# Mutating a minibinder against a rhodanese domain-containing protein

The target was a rhodanese domain-containing protein from Cyanobacteriota.

Target sequence: MVIFSKFISNFIPIPEPIQNKSNVGHLKQRLDWGEPALTIIDVRTRKLFNISHIRGSISMPMDEPAERTLASLEASRDIYVYAETDEQTAVAVDKLHKAGYQNVSELIGGLTAWKRAKYPIEGWWSMSEKKG

Starting binder: MTIVKYKATRLRLESDYSDEEAPAGQDIAVEVDGDDAILSVEYKGKNIRVEISLDYARAIIANDSERGVVASYEDEDGDYVNMWLEMIKISSQ

This is the structural model for those sequences.
Amino acid sequence: MVIFSKFISNFIPIPEPIQNKSNVGHLKQRLDWGEPALTIIDVRTRKLFNISHIRGSISMPMDEPAERTLASLEASRDIYVYAETDEQTAVAVDKLHKAGYQNVSELIGGLTAWKRAKYPIEGWWSMSEKKG
Amino acid sequence: MTIVKYKATRLRLESDYSDEEAPAGQDIAVEVDGDDAILSVEYKGKNIRVEISLDYARAIIANDSERGVVASYEDEDGDYVNMWLEMIKISSQ
Repeated sequence: MVIFSKFISNFIPIPEPIQNKSNVGHLKQRLDWGEPALTIIDVRTRKLFNISHIRGSISMPMDEPAERTLASLEASRDIYVYAETDEQTAVAVDKLHKAGYQNVSELIGGLTAWKRAKYPIEGWWSMSEKKG
Repeated sequence: MTIVKYKATRLRLESDYSDEEAPAGQDIAVEVDGDDAILSVEYKGKNIRVEISLDYARAIIANDSERGVVASYEDEDGDYVNMWLEMIKISSQ
């Protein structure tokens, strides 16, 4: 929408397109723009996801089958991935590339960098569960 | 419209400017109205209202056990505050 983009660009810079690696500020900017068809994937364990995660992210742990979750994602979607470490993130991104997803980015620093920037999070857990 | 009420067993407000642990016992509600969901907390005479995702609200409501919850809201100055709650359901409406 040309008119919409012009109004947004006058107050907030237009976000750059997805890159192979992204910092948390880039993702936050795209979310603030209301970009459609963005997906954020948390490949950490479900326990860590439940404690806290990037607001709006989807849990897809590396050690679980992902076929149903992946089947719901169009291959052309922009996908941001984070794990517990950047090294694990790179592994997850490589798996997604091999599965045919084209626009996949490593979110550098993952949830730790996101929290340091004070960006919004969600989480919930049972008190009977112990932290890992 | 669904409203489920809780009591805080722990409330922590964390931002760039402060990291405050509140007394337990604060009134908490999770409200779902159509596509909108709100987590609200009564604290220091204010009703803090935090927009949360519908799926998240439904997950919180579906469980009767003691829950840990975190959600972020934007304060009066435009800074994000992380609200860390531990809470027990007291009723549903």

Binding was never measured; every structure and outcome here is a computed prediction.

## The binder's sheet beside target I121

The binder mutation S72→T was predicted to leave it less able to bind the target. On strand 6, S72 had rested against target P120 and hydrogen-bonded to the backbone of target I121. Threonine keeps the hydroxyl and adds a methyl group, but the mutant could not be placed reliably, so its contacts offered no explanation.

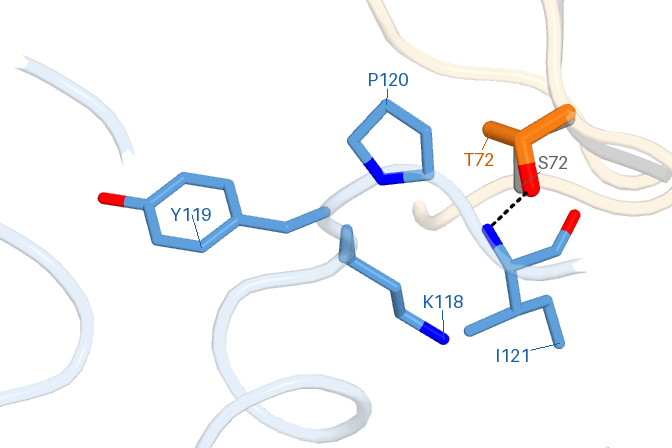
S72→T beside target K118, Y119, P120 and I121, with the old side chain gray, the new one orange and target residues blue. Here and below, any dashes link polar atoms that lie close in one sampled model; the description keeps to bonds found in a majority of the models.

By the model's reckoning, L85→A gave a weaker binder than the running best, still the starting design. L85, on strand 7, had only grazed target W125, yet the mutant had no dependable pose. The leucine may have mattered more for supporting the binder's fold.

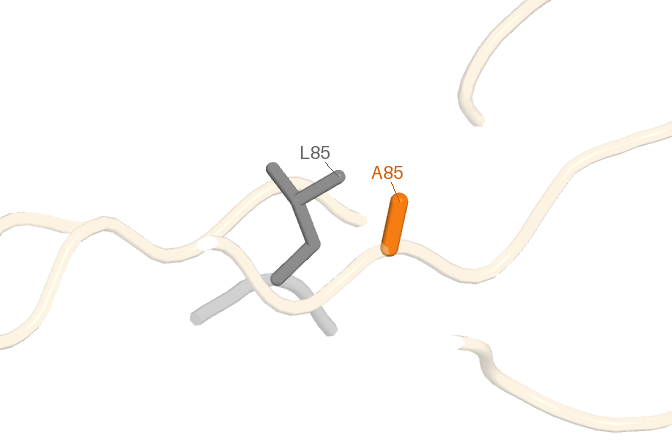
L85→A, with no target residue near enough to be drawn.

Predicted affinity increased following N82→L, which became the running best. Both side chains lay against target I121 from strand 7, and leucine was probably a better partner for that nonpolar residue than an amide. The binder also shifted: D16 formed a salt bridge with target K118, E51 a backbone hydrogen bond to target R55, and S53 a further hydrogen bond to target E122, while E66 let go of target M127.

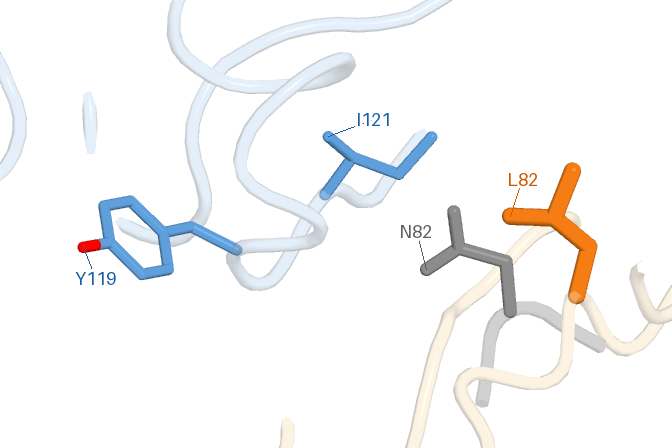
N82→L beside target Y119 and I121.

With D16→N and V70→R, the binder appeared in the prediction to bind far less tightly. The loop residue D16 had paired with target K118, while V70, on strand 6, had lain against target G123 and bonded to it backbone to backbone. No trustworthy pose emerged. Removing the salt bridge or crowding the paired strands with arginine could each have been responsible.

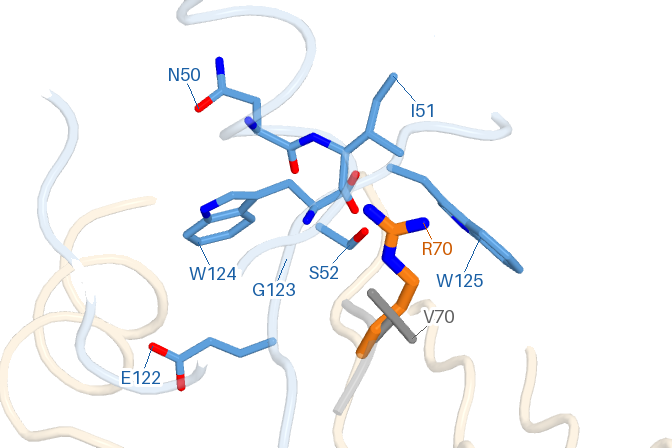
V70→R laid onto the earlier design's pose, with target N50, I51, S52, E122, G123, W124 and W125.

## Helix 1 and the loop that follows

The computed outcome of Y56→V was an improvement in binding, and the mutation was carried forward. On helix 1, Y56 had covered target E122, G123 and W124 and hydrogen-bonded to the backbone of that glycine. Valine kept only the contacts with target E122 and W124, but binder E66 regained its packing and backbone pairing with target M127. The smaller side chain may have let that loop settle.

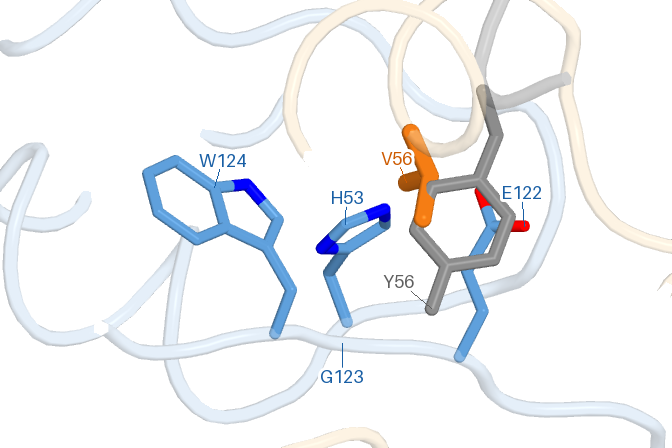
Y56→V beside target H53, E122, G123 and W124.

For V56→W, the predicted verdict was an impaired binder. Tryptophan recovered the tyrosine's contacts, including the bond to the target G123 backbone, and binder N63 reached target W124, but E66 again lost target M127. A large ring anchored this way seemed to compete with the loop's grip further along the target.

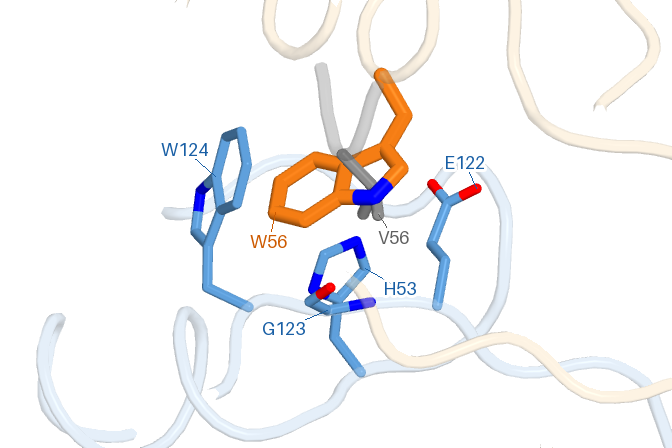
V56→W beside target H53, E122, G123 and W124.

Together, A59→G and S65→E were expected to leave the binder better able to bind, and this mutant became the running best. Glycine gave up most of the alanine's contact with target W124 on helix 1. In the loop, E65 kept the serine's hydrogen bond to target S126 and extended to target S128. Either the longer reach or the extra room beside the tryptophan could have helped; neither mutation was tried alone.

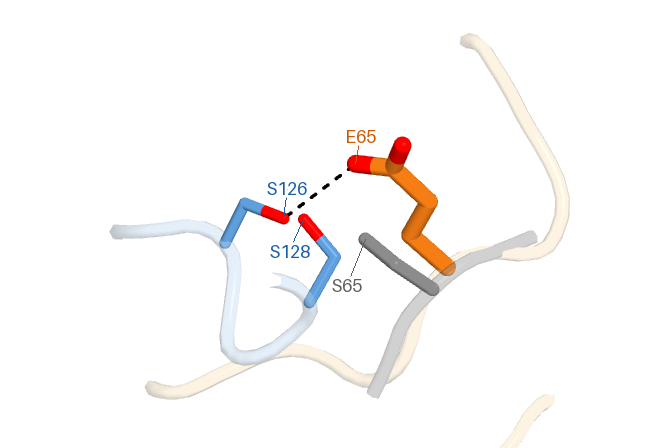
S65→E beside target S126 and S128.

## The paired strands and their flanks

The model judged the mutant with V56→R and S72→Y a much weaker binder than the running best. V56 had sat against target E122 and W124, and S72 had hydrogen-bonded to the target I121 backbone. The mutant's placement was uncertain, but both mutations added considerable bulk, which plausibly obstructed a close approach.

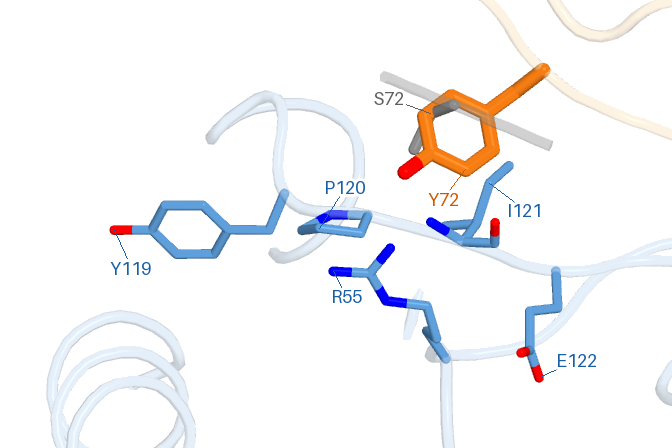
S72→Y beside target R55, Y119, P120, I121 and E122.

Modelled affinity fell sharply following E51→W and G68→L. On strand 5, E51 had held target R55 through a salt bridge and a backbone hydrogen bond; on strand 6, G68 had paired with the backbone of target W125. No reliable complex was obtained. Tryptophan cannot supply the charge, and leucine may not have fitted where glycine had allowed the backbones to meet.

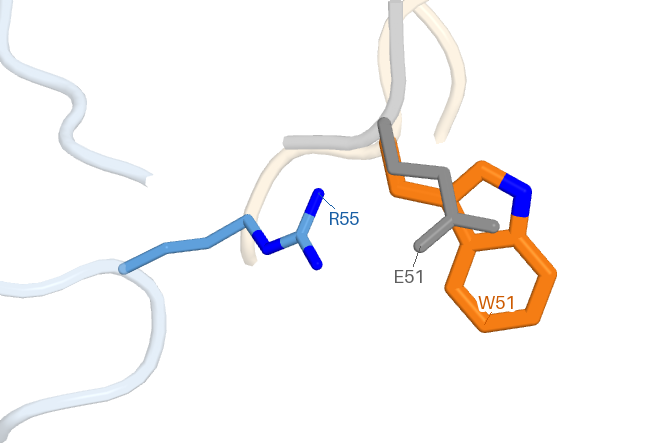
E51→W laid onto the earlier design's pose, with target R55.

With I52→R, the binder was predicted to bind much less tightly. This loop isoleucine had only brushed target R55 and E122, whereas arginine made a salt bridge with target E122 and a hydrogen bond to the target G123 backbone. Meanwhile binder E51 lost target R55, and binder Y80 came off target Y119. The new polar contacts may not have repaid the cost of putting a positive charge near target R55, or of removing a hydrophobic residue from the binder.

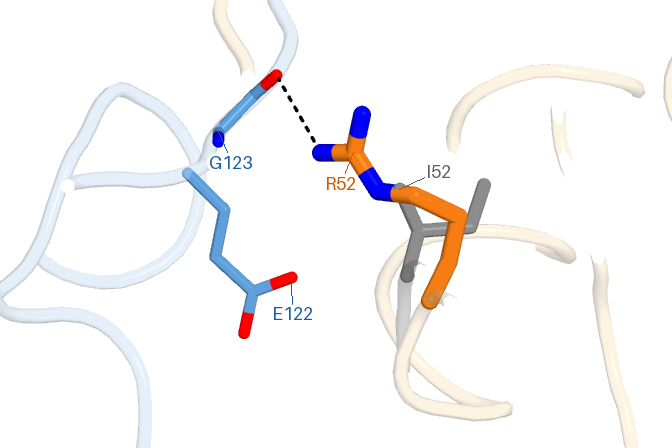
I52→R with target E122 and G123, the old binder laid onto the new pose.

The predicted result of G68→L with A71→E was a large loss of binding. Both lay on strand 6, where G68 had paired with target W125 and A71 had skimmed target I121 and E122. The mutant had no convincing pose. Suspicion fell on L68 again, although it was never isolated, and a carboxylate near target E122 could also have been unfavorable.

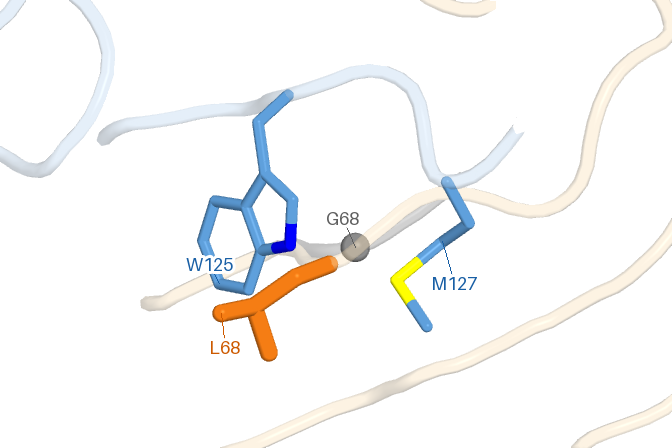
G68→L laid onto the earlier design's pose, with target W125 and M127.

For R67→V with Y80→E, the modelled verdict was an equivalent binder, and the running best stood. On strand 6, valine gave up the arginine's contact with target W124 and scarcely reached target W125 and M127. On strand 7, Y80 had leaned on target K118 and Y119 and bonded to the latter's backbone; glutamate lay against target P120 instead. Binder E51 lost target R55, perhaps offset by new packing of V56 on target G123 and V70 on target I121 and E122.

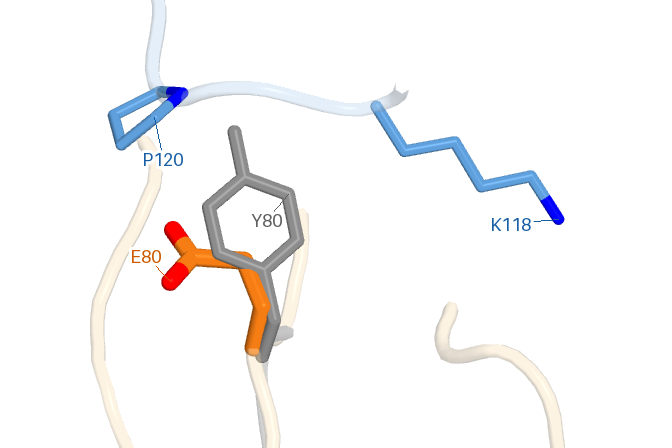
Y80→E with target K118 and P120, the old binder laid onto the new pose.

## Along the target from P120 to S128

G59→W and E65→N were predicted to leave the binder less able to bind. Tryptophan lay against target W124 and W125, where glycine had made little contact, but asparagine kept no steady hold on target S126 or S128. Binder I60 also lost target W124, and backbone hydrogen bonds from E66 to target M127 and E51 to target R55 disappeared. The ring may have displaced its neighbors, though the shorter loop side chain could equally have contributed.

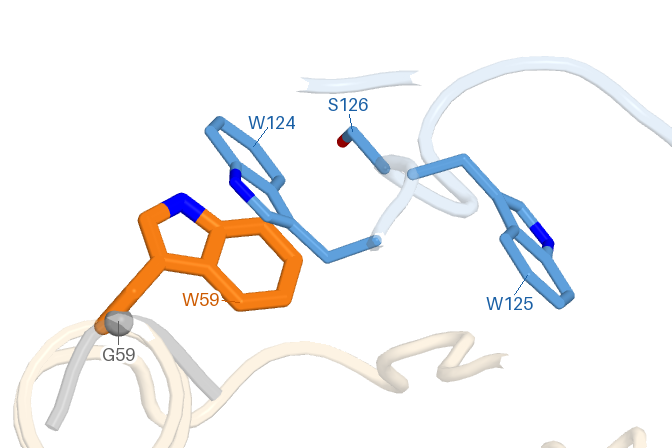
G59→W beside target W124, W125 and S126.

By the model's estimate, S72→T with Y80→E was about as good a binder as the running best, which was retained. T72 lost the serine's backbone pairing with target I121 but still hydrogen-bonded to that residue, touched target P120 and made a backbone bond to target R55. E80 traded target K118 and Y119 for P120 and a salt bridge with K28, but lay near the like charge of target D32. Binder V56 and V70 gained packing along the target strand, while V56 lost target W124 and E51 lost target R55. Gains and losses apparently cancelled.

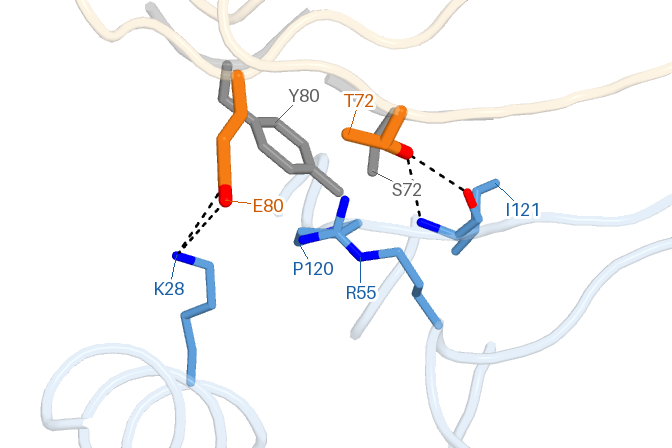
Y80→E and S72→T with target K28, R55, P120 and I121, the old binder laid onto the new pose.

Computed affinity dropped steeply following G59→S and V69→Q. G59 had hardly met target W124, and V69, on strand 6, had only grazed target G123, W124 and W125. With no dependable pose, these slight contacts did not explain the loss. Valine suits a strand, and replacing it with polar glutamine may have unsettled the binder itself.

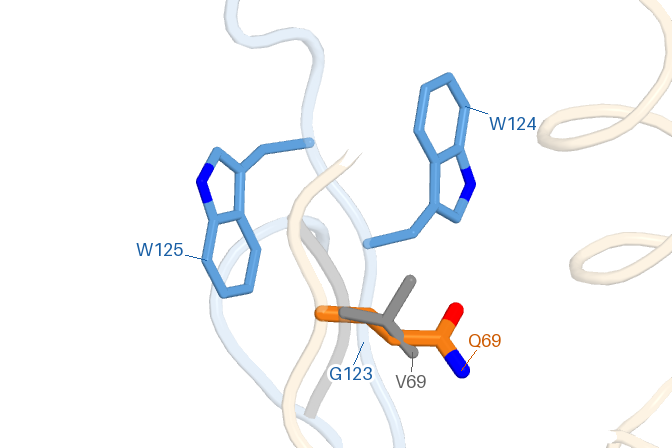
V69→Q laid onto the earlier design's pose, with target G123, W124 and W125.

With E66→Q and V70→G, the modelled binder appeared to hold the target far less tightly. Q66 still touched target M127 but no longer paired with its backbone. G70 did the reverse, keeping the backbone bond to target G123 while losing the valine's packing against target S52, G123 and W125. This suggested that backbone pairing needed side-chain support, although the two effects could not be separated.

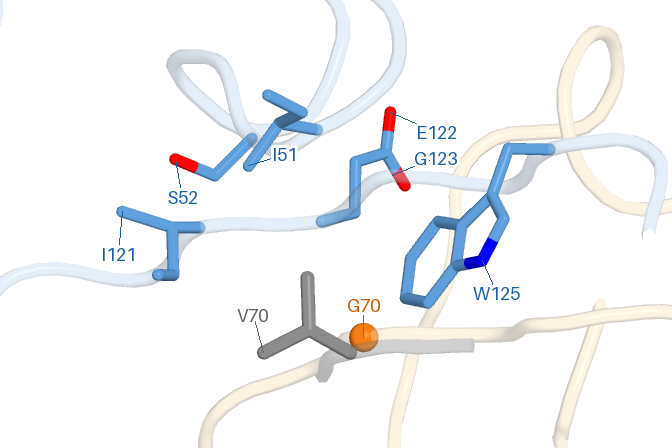
V70→G beside target I51, S52, I121, E122, G123 and W125.

The outcome computed for E51→R with E65→M was a large loss of binding. Reversing the charge on strand 5 removed the salt bridge and backbone bond to target R55, and methionine lost the loop's contacts with target S126 and S128. Repulsion between the arginines and release of the loop were both plausible causes.

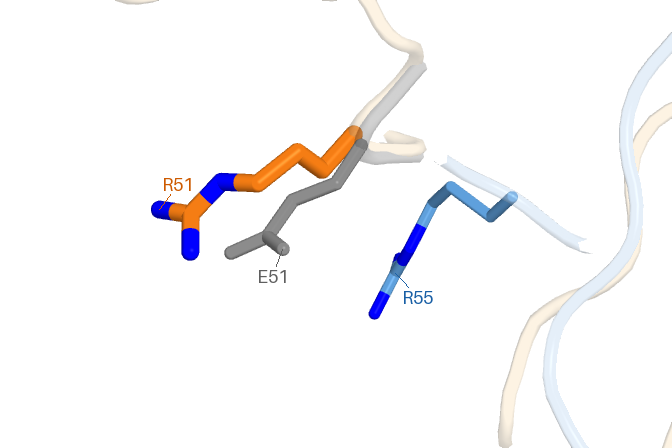
E51→R beside target R55.

For S72→T with W84→E, the predicted verdict was an improved binder, and both mutations were kept. T72 preserved the serine's hydrogen bonding with target I121, adding contact with target P120 and a backbone bond to target R55. On strand 7, W84 had rested on target W125, whereas glutamate found no steady partner. Binder D55 gained a salt bridge with target R46, V56 reached target G123 and V70 reached target I121, while E51 lost target R55 and Y80 lost target K118. Threonine alone had fared worse in the starting design, so any benefit from it probably depended on its surroundings.

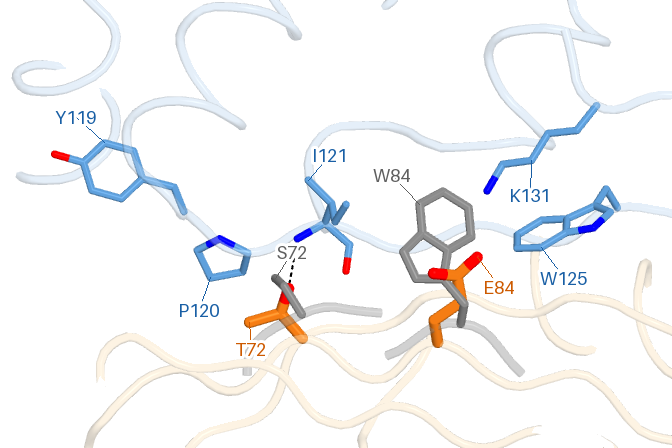
S72→T and W84→E beside target Y119, P120, I121, W125 and K131.

## The whole interface

The best design carried Y56→V, A59→G, S65→E, S72→T, N82→L and W84→E. It was predicted to bind far better than the start, with a confidently modelled interface.

Its sequence: MTIVKYKATRLRLESDYSDEEAPAGQDIAVEVDGDDAILSVEYKGKNIRVEISLDVARGIIANDEERGVVATYEDEDGDYVLMELEMIKISSQ

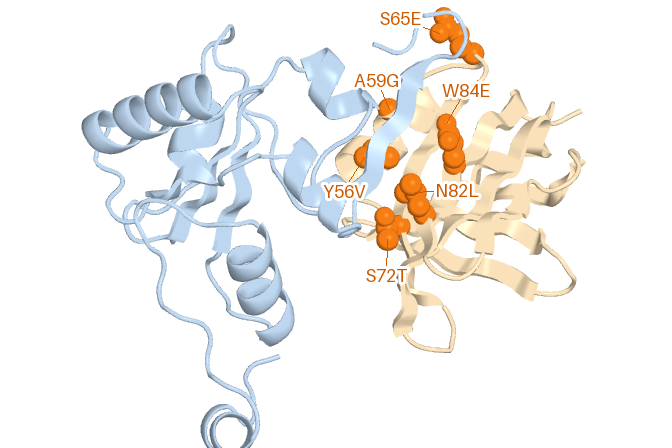
The whole final complex, with the target pale blue, the binder pale orange and side chains that differ from the start as orange spheres.

The predictions favored a binder that paired backbone to backbone with the target, using T72, V70, G68 and E66 against target I121, G123, W125 and M127, respectively. That pairing went best with glycine at binder position 68, valine at 70 and a small hydroxyl side chain at 72. Around it, they favored aliphatic packing, with L82 on target I121 and V56 and I60 on target W124, and little bulk at 59. Polar binder residues held the margins: D16 to target K118, S53 to target E122, D55 to target R46 and E65 to target S126. Binder R67, Y80 and W84, and the salt bridge from E51, could be given up in some combinations.

The predictions argued against large aromatics at binder position 56, arginine at 52 and trimming L85. Less certainly, because these mutations came in pairs, they also disfavored replacing E65 with asparagine or methionine, reversing the charge at 51, stripping the side chain from 70, and adding bulk or charge to positions 68 through 72 of the pairing strand.